# Fitting an antibody to the strands and loops of a Shewanella protein

How does an antibody grip a surface where greasy side chains lie right beside charged ones? This site on dihydroorotate dehydrogenase from Shewanella mixes aromatic rings and a leucine with arginines and glutamates, spread over strands and their connecting loops. A binder has to cover the nonpolar patches without leaving charges or backbone groups stranded away from water.

The structures and binding outcomes described here are all computational predictions, and none was measured.

The target sequence, possibly a single domain of the enzyme, was: MNTYGADWPEGAVIEMFGKRYKIAENLGRYGAVTSLEPNDDHFSARFFWEYGSDRAVLISTPNMPDGK

The starting antibody Fv was: VH: EVQLVESGGGLVQPGGSLRLSCAASGFTSDDDFIHWVRQAPGKGLEWVASILLETGKTSYADSVKGRFTISADTSKNTAYLQMNSLRAEDTAVYYCARERPYRSGYIVILSGFDYWGQGTLVTVSS VL: DIQMTQSPSSLSASVGDRVTITCRASQSVYDDLAWYQQKPGKAPKLLIYSVSTLQSGVPSRFSGSRSGTDFTLTISSLQPEDFATYYCQQSGYSILRSTFGQGTKVEIK

Folding the sequences together gives this model.
């Protein structure tokens, strides 16, 4: 129910391991992302929003600036 | 040892409805996707719909969106495809298939559709 | 939208031949590409996932590779039981975009 990151919308920007990604599809505990890094134009993957003690950080949503 | 069995196919008139079932045995993981894939006579494979059992999250091909609904009852190990407003072009053998994602570190890897049912024929004809 | 275009649509080959089937993606390259074999009257069978990972129980004469937006299935030495139709499938970073190629029918001379 209160699963970390499960309610993040498509198009949201997250940061994980110092890199930024855009959410293409959120499946709950994980989702499909595309890289926003300059040298990573074709990278896509599926990330768990949490891994060990690390977790993705929500940066922005499509209709709301940083801080939401 | 995972087995999927489709049922519920048959002859139906255009505009009609039909509910397909996909009964599963030999697996119980909430991590699985169940997919519906159809194949019109003499044609190729067309993905129709998917559901993630853990969350009930669904997705649909544009050709069926708004007319078809995928669902699952995990207590019965069964997925369903409710097909409404059927058209002649929906005539096909309908397969259900399983996909089990797995974890590599924080990465999720999709492993393809590794188990398929034998299919159930849906014929939409006047 | 991503489309997968398979080529050739059909081919004829002899037992022992090396056979190559190609799927071309209409845009950006993805690593979640699978290959399936389907024999008449049967459900498809998964051969390869993640471009090049061989599914358990699949003979080692099957292999997969990619170059840019072109994905290739190779049968190194065609056997009589390899007479079938082959499909690629791409699911990329979104399940909403799962797409099969049109199929390639392999016929034995």
């Amino acid at each position: 129910m209160n699963t970390y990151g499960a309610d993040w919308p498509e198009g949201a920007v997250i940061e994980m391991f110092g890199k930024r990604y855009k959410i293409a599809e959120n499946l709950g505990r994980y989702g499909a992302v595309t890289s926003l890094e300059p040298n990573d134009d074709h990278f896509s993957a599926r990330f768990f929003w949490e891994y060990g003690s690390d977790r993705a950080v929500l940066i922005s949503t499509p209709n709301m600036p940083d801080g939401k | 040892e995972v087995q999927l069995v489709e049922s519920g196919g048959g002859l139906v008139q255009p505009g009609g409805s039909l509910r397909l079932s996909c009964a599963a045995s030999g697996f119980t993981s909430d991590d699985d996707f169940i997919h519906w894939v159809r194949q019109a006579p003499g044609k190729g494979l067309e993905w129709v719909a998917s559901i993630l059992l853990e969350t009930g999250k669904t997705s649909y091909a544009d050709s069926v969106k708004g007319r078809f609904t995928i669902s699952a009852d995990t207590s019965k190990n069964t997925a369903y495809l409710q097909m409404n407003s059927l058209r002649a072009e929906d005539t096909a053998v309908y397969y259900c298939a399983r996909e089990r994602p797995y974890r590599s570190g924080y990465i999720v890897i999709l492993s393809g559709f590794d188990y398929w049912g034998q299919g159930t024929l849906v014929t939409v004809s006047s | 939208d991503i489309q997968m275009t398979q080529s050739p649509s059909s081919l004829s080959a002899s037992v022992g031949d090396r056979v190559t089937i190609t799927c071309r993606a209409s845009q950006s390259v993805y690593d979640d590409l699978a290959w399936y074999q389907q024999k008449p009257g049967k459900a498809p069978k998964l051969l390869i996932y993640s471009v090049s990972t061989l599914q358990s129980g699949v003979p080692s004469r099957f292999s997969g590779s990619r170059s840019g937006t072109d994905f290739t299935l190779t049968i190194s030495s065609l056997q009589p039981e390899d007479f079938a139709t082959y499909y690629c499938q791409q699911s990329g970073y979104s399940i909403l975009r799962s797409t099969f190629g049109q199929g390639t029918k392999v016929e034995i001379k």

H: and L: mark the antibody's heavy and light chains, numbered sequentially along each, and residues without a prefix belong to the target. Each variant was built on and compared with the best design so far, called the parent.

1. The first variant was H:Tyr106→Pro / H:Ile107→Arg / L:Tyr30→Phe. In CDR-H3, H:Tyr106 lay against Met16, Phe17, Phe47 and Tyr51 and made a backbone hydrogen bond with Phe48, while H:Ile107 rested on Phe47. L:Tyr30, in CDR-L1, only grazed Ser44. The variant scored above the starting design and became the parent. Proline kept Phe17, Tyr51 and the backbone bond, arginine still leaned on Phe47, and the phenylalanine packed against Arg46. Proline may have steadied the loop enough to offset its smaller footprint, although the gain could not be assigned to any one edit.

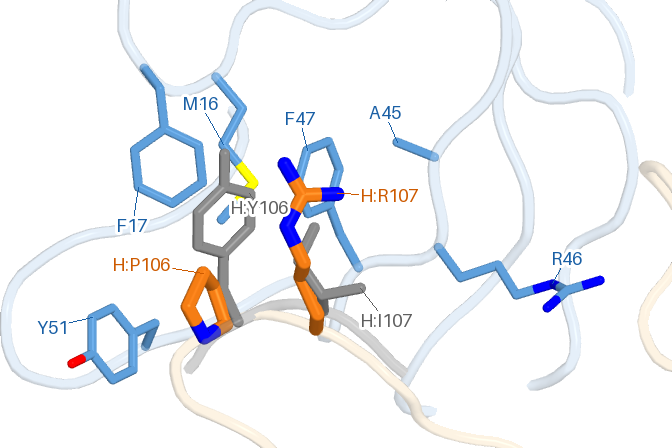
H:Tyr106→Pro and H:Ile107→Arg beside Met16, Phe17, Phe47 and Tyr51, with old side chains in gray, new ones in orange and target residues in blue. Each close-up shows one of several predicted models, with close polar atoms joined by dashes; a bond that most other predictions lack is treated as absent in the text.

2. Next came H:Pro101→Val / L:Ile95→Met. The CDR-H3 proline hardly reached Tyr30. The CDR-L3 isoleucine touched Leu27, Tyr30, Gly31, Ala32 and Arg46, and its backbone hydrogen-bonded to Glu25. The modelled interface improved, and both edits were carried forward. Valine packed against Tyr30 and Phe48, and methionine retained all of the isoleucine's contacts except Ala32. Better coverage of the two aromatic rings plausibly outweighed the loss of contacts from H:Leu110 to Arg46 and from L:Leu96 to Glu25.

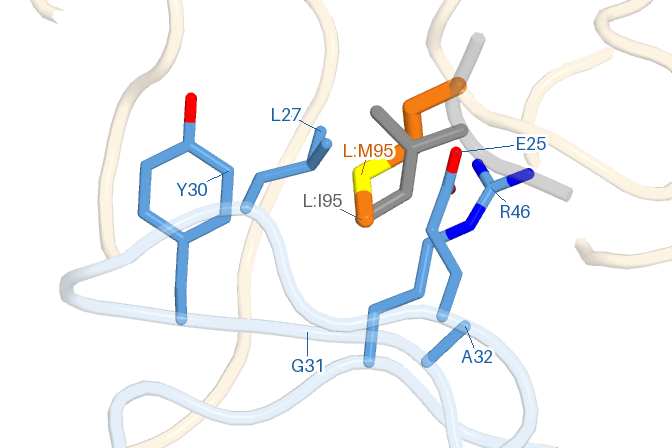
L:Ile95→Met among Glu25, Leu27, Tyr30, Gly31, Ala32 and Arg46.

3. In H:Thr55→Val / H:Arg107→Ile / L:Ser91→Thr, the CDR-H2 threonine had skimmed Leu27, the arginine had lain on Phe47, and the CDR-L3 serine had brushed Arg46. The score was essentially unchanged, so the parent stayed. Valine remained at the margin of Leu27, and isoleucine covered Phe47 again, suggesting that a hydrocarbon stretch mattered more there than charge. L:Thr91 gained a hydrogen bond to Arg46, while H:Glu54 stopped packing against Arg29.

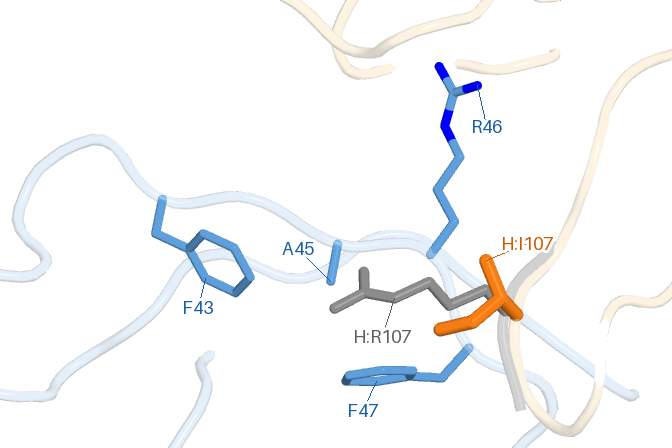
H:Arg107→Ile near Phe43, Ala45, Arg46 and Phe47.

4. H:Lys57→Ser / L:Ser94→Arg changed two hydrogen-bonding residues. The CDR-H2 lysine bonded to the backbone of Asn26 and touched Leu27, and the CDR-L3 serine bonded to Glu25. The pair was predicted to be tolerated but offered no advantage and was set aside. The short H:Ser57 lost the bond and most of the packing. L:Arg94 lay along Glu25 and formed a salt bridge with Glu10, while L:Asp32 and L:Leu96 also gained contacts. Gains and losses may simply have cancelled.

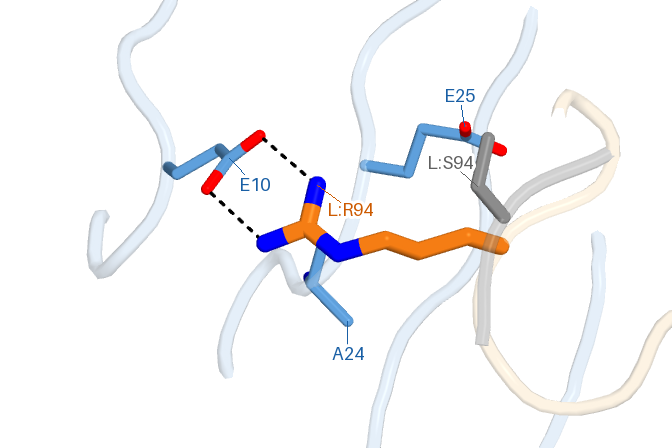
L:Ser94→Arg with Glu10, Ala24 and Glu25.

5. This variant combined H:Gly105→Val / H:Leu110→Lys / L:Asp32→Leu. The two CDR-H3 residues had only slight contact, the glycine with Tyr51 and the leucine with Arg46, while the CDR-L1 aspartate formed a salt bridge with Arg46. The result scored far below the parent and was dropped. The calculation could not place the antibody reliably, so there were no new contacts to interpret. Removing Arg46's acidic partner while adding a positive charge nearby was a likely problem, and valine may also have strained a loop shape that glycine allowed.

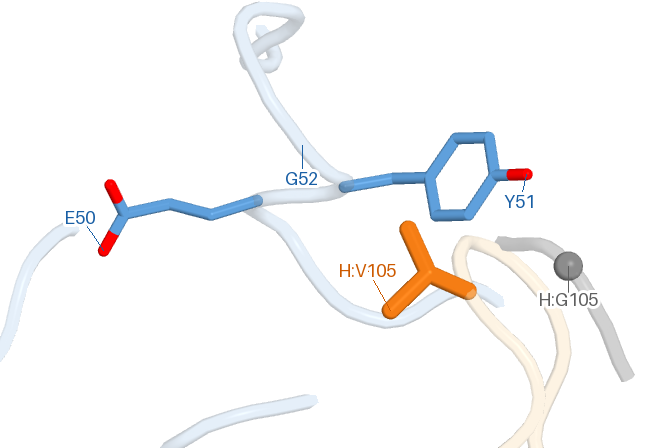
H:Gly105→Val near Glu50, Tyr51 and Gly52, with the variant superimposed on the parent's pose.

6. H:Leu110→Phe / L:Gly92→Gln / L:Leu96→Phe enlarged three residues. H:Leu110 and the CDR-L3 glycine both sat at the fringe of Arg46, and L:Leu96, also in CDR-L3, packed against Leu27. The calculation strongly disfavored the variant, and the parent was kept. H:Phe110 reached Tyr30 and Arg46, and H:Lys57 paired with Glu25, but neither new light-chain residue held a stable contact. H:Phe33 also lost Leu27, H:Val101 lost Phe48 and L:Phe30 lost Ala45. Such scattered losses suggested that the extra bulk had disturbed the overall fit.

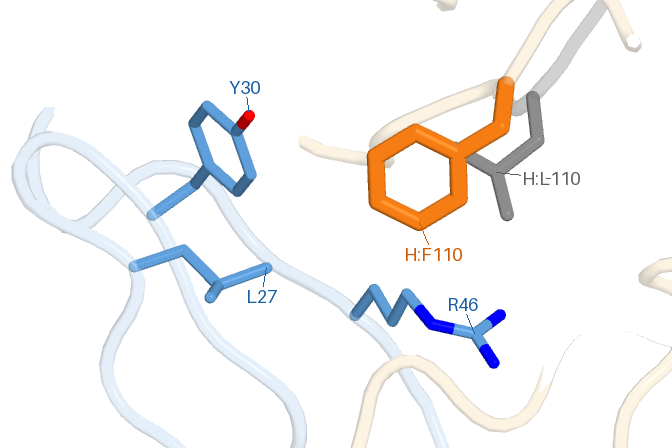
H:Leu110→Phe alongside Leu27, Tyr30 and Arg46.

7. The edits here were H:Leu52→Pro / H:Arg103→Met / L:Asp32→Asn. The CDR-H2 leucine covered Leu27, the CDR-H3 arginine lay on Phe48 and hydrogen-bonded to the backbone of Glu50, and the aspartate paired with Arg46. The variant was inferior by the score and went no further. Proline lost Leu27, methionine touched Phe48 and Tyr51 without the hydrogen bond, and asparagine offered Arg46 only a neutral hydrogen bond. L:Phe30 also slipped off Ala45 and Arg46. New contacts elsewhere, including a salt bridge from H:Lys57 to Glu10, apparently did not compensate.

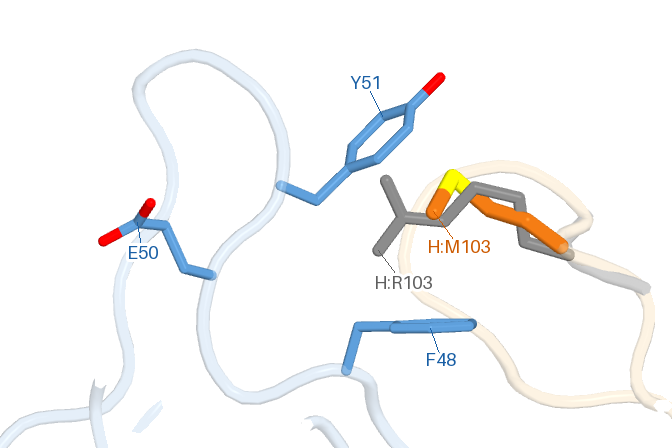
H:Arg103→Met next to Phe48, Glu50 and Tyr51.

8. H:Asp31→Ser / H:Leu52→Val altered a CDR-H1 aspartate that formed a salt bridge with Arg29, along with the leucine lying on Leu27. The variant scored about level with the parent, which remained in place. Serine made no lasting contact, valine still covered Leu27, and H:Phe33 picked up Tyr30. The salt bridge seemed dispensable, perhaps because H:Glu54 also paired with Arg29.

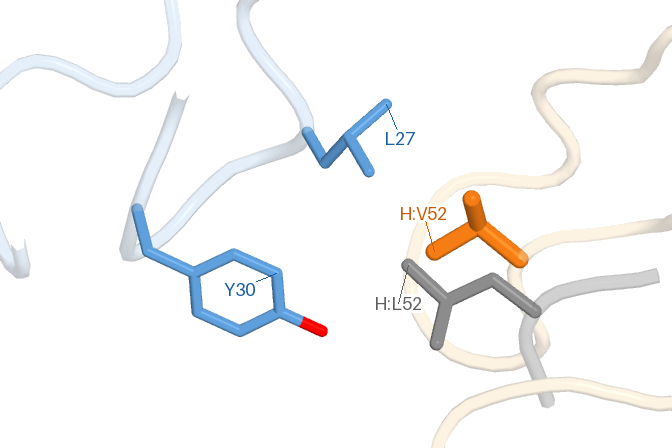
H:Leu52→Val with Leu27 and Tyr30.

9. H:Tyr102→Trp / H:Arg103→Phe changed neighbors in CDR-H3. The tyrosine just brushed Phe48, whereas the arginine both packed on it and bonded to the Glu50 backbone. The modelled interface deteriorated sharply, and both edits were discarded. Tryptophan found no stable partner. Phenylalanine touched Tyr30 and Phe48 but could not supply the hydrogen bond, and both H:Val101 and H:Val108 lost Phe48. The larger rings may have crowded the valines away from that patch.

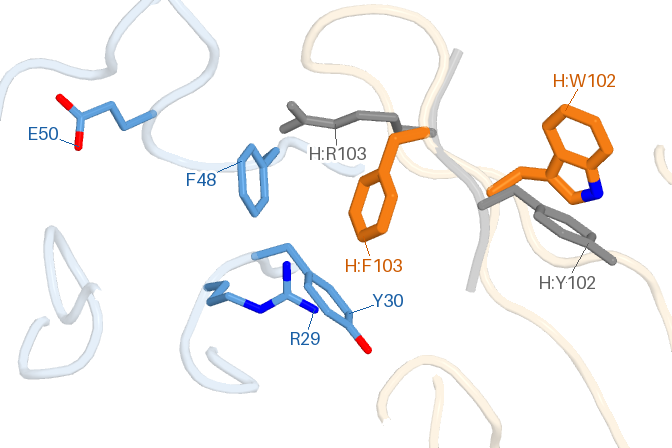
H:Tyr102→Trp and H:Arg103→Phe near Arg29, Tyr30, Phe48 and Glu50.

10. H:Phe33→Val / L:Phe30→Ile exchanged two rings for branched side chains. H:Phe33, in CDR-H1, rested on Leu27, and L:Phe30 spanned Ala32, Ser44, Ala45 and Arg46. The combination was predicted to be severely damaging and was not retained. Valine no longer reached Leu27, while isoleucine kept the old contacts apart from Ala32. L:Tyr93 gained Thr34, but H:Val101 lost Phe48 and L:Met95 lost Gly31. The rings probably provided reach and a broad face that the smaller residues lacked.

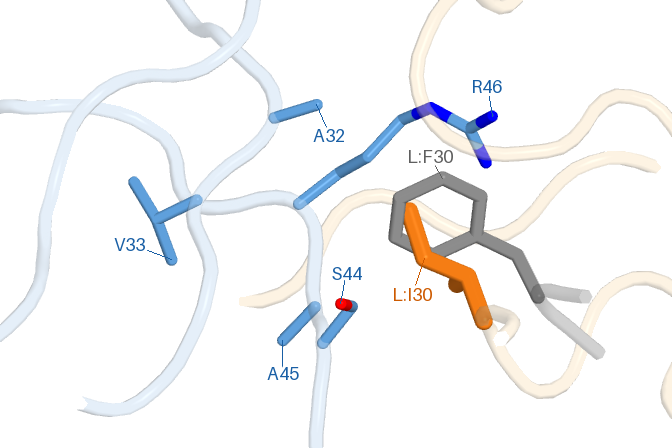
L:Phe30→Ile beside Ala32, Ser44, Ala45 and Arg46.

11. Before H:Gly105→Phe / L:Met95→Lys, the glycine lay at the edge of Tyr51, and the methionine touched Leu27, Tyr30, Gly31 and Arg46 while bonding to Glu25 through its backbone. This variant fell far below the parent in score and was abandoned. Phenylalanine reached Phe17 and Tyr51, but lysine kept only the backbone bond, probably because a positive charge suited neither the nonpolar patch nor Arg46. Despite some new contacts elsewhere, H:Phe33 lost Leu27, H:Pro106 lost Tyr51, and H:Arg103 gave up its Glu50 bond and came close to the like-charged Arg29.

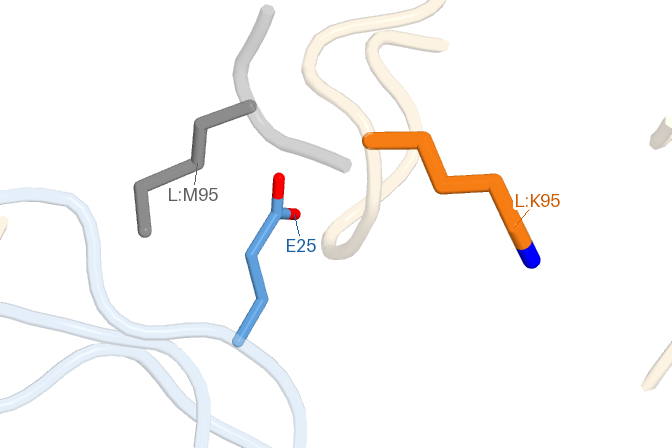
L:Met95→Lys near Glu25, with the parent superimposed on the variant's pose.

12. H:Ser29→Ile / H:Thr55→Val / L:Val29→Lys / L:Tyr93→Asp worked around the rim. H:Ser29 in CDR-H1 and L:Val29 in CDR-L1 had no stable target contact, while H:Thr55 grazed Leu27 and L:Tyr93 in CDR-L3 grazed Glu25. The calculation favored this variant, making it the new parent. H:Val55 now packed against Leu27 and L:Lys29 against Ser44. H:Ile29 stayed off the target, L:Asp93 remained marginal, and H:Asp31 lost its salt bridge. The added packing may have helped, but the same valine had been part of the neutral variant 3, so it could not be credited alone.

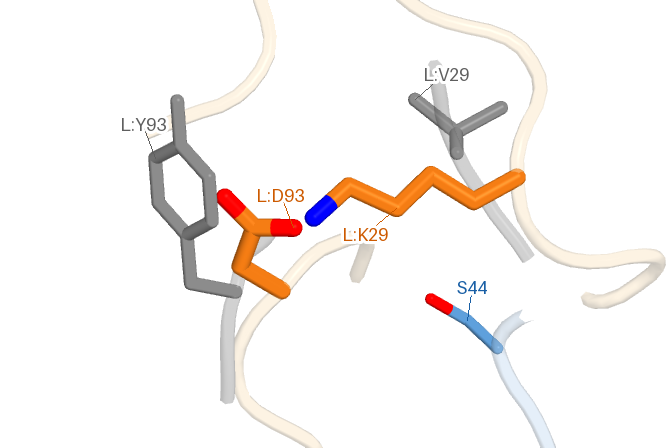
L:Val29→Lys and L:Tyr93→Asp, shown with Ser44.

13. H:Asp32→Tyr / H:Ser104→Arg / H:Ile109→Val involved one CDR-H1 and two CDR-H3 residues, none in regular contact with the target. The score hardly moved, and the parent stood. The replacements made no stable contacts either, which probably explained why such different chemistry mattered so little.

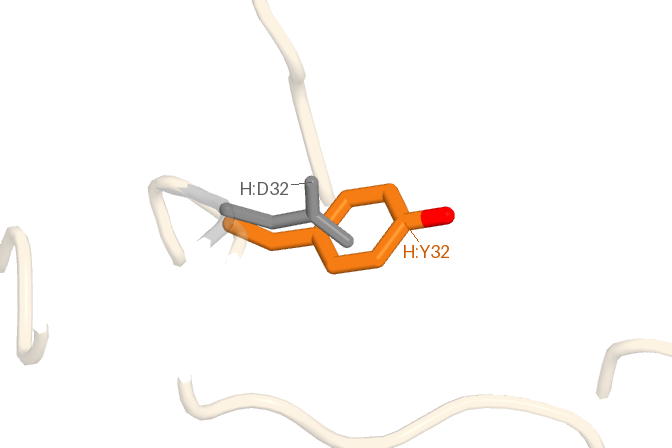
H:Asp32→Tyr, with no target residue near enough to be drawn.

14. In H:Glu54→Lys / H:Arg103→Leu, the CDR-H2 glutamate had packed against Arg29 and formed a salt bridge with it, and the arginine had held Phe48 and the Glu50 backbone. The variant scored below the parent and was rejected. Lysine lost contact, as might be expected opposite another positive charge. Leucine touched Phe48 and Tyr51 but, like methionine and phenylalanine before it, lacked the hydrogen bond. Either loss could have contributed.

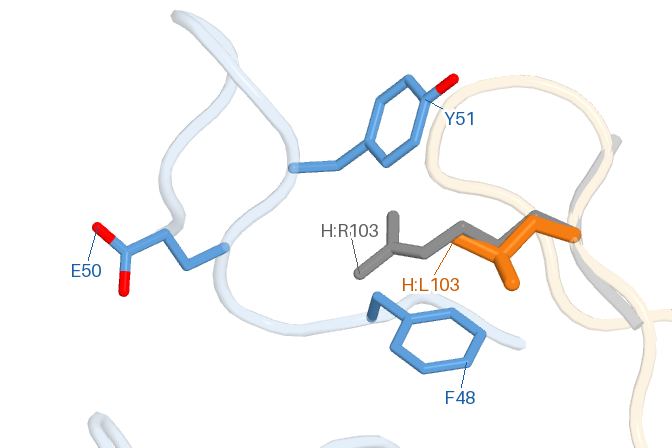
H:Arg103→Leu against Phe48, Glu50 and Tyr51.

15. H:Ser104→Arg / L:Phe30→Tyr / L:Gln55→Arg paired two noncontacting positions, in CDR-H3 and CDR-L2, with the ring lying across Ser44, Ala45 and Arg46. The edits were predicted to be tolerated without benefit, leaving the parent unchanged. Neither arginine engaged the target, and tyrosine made the same contacts as phenylalanine. In this background either ring appeared to serve.

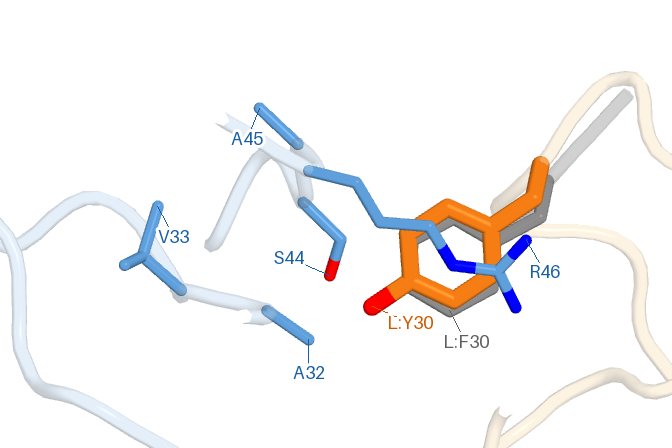
L:Phe30→Tyr near Ala32, Ser44, Ala45 and Arg46.

The best design overall was variant 12, which also carried the edits of variants 1 and 2. It scored far above the starting antibody, and its interface was predicted with confidence.

Its sequence was: VH: EVQLVESGGGLVQPGGSLRLSCAASGFTIDDDFIHWVRQAPGKGLEWVASILLEVGKTSYADSVKGRFTISADTSKNTAYLQMNSLRAEDTAVYYCARERVYRSGPRVILSGFDYWGQGTLVTVSS VL: DIQMTQSPSSLSASVGDRVTITCRASQSKFDDLAWYQQKPGKAPKLLIYSVSTLQSGVPSRFSGSRSGTDFTLTISSLQPEDFATYYCQQSGDSMLRSTFGQGTKVEIK

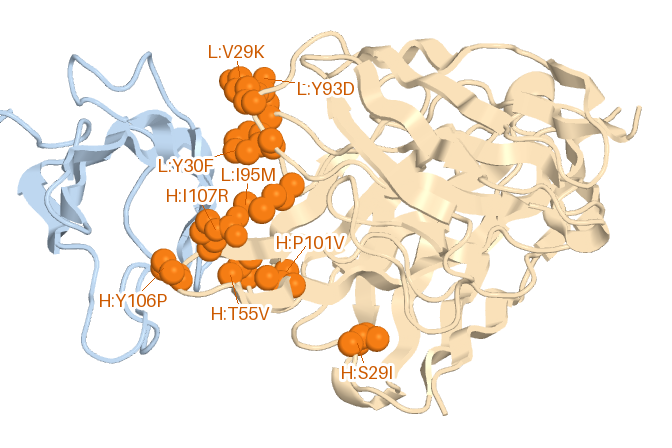
The final complex, with the target in pale blue, the antibody in pale orange and side chains that differ from the start as orange spheres.

What did this target want? Since edits always came in groups, the preferences at single positions were inferences. The predictions favored a well-fitted nonpolar cover over Leu27, Tyr30 and Phe48. Around Leu27 that meant a ring at H:33, aliphatic residues at H:52, H:55 and L:96, and an uncharged hydrophobic side chain such as methionine at L:95. Compact valines at H:101 and H:108 covered Tyr30 and Phe48. H:Pro106 and H:Val108 held the Arg46–Phe48 strand through backbone hydrogen bonds, with either arginine or isoleucine at H:107 lying on Phe47, and phenylalanine or tyrosine at L:30 lying across Ser44 to Arg46.

Around that core, the calculations favored specific polar partners: an acid at L:32 for Arg46, an acid at H:54 for Arg29, and an arginine at H:103 that could both pack on Phe48 and bond to the Glu50 backbone. They argued against losing those partners, shrinking the ring at H:33, or putting lysine at L:95 or H:110. Variants that enlarged H:Gly105 or L:Gly92, or added bulkier rings at H:102, H:110 or L:96, also scored poorly. Extra contacts tended not to pay in the models when they came at the expense of the existing fit.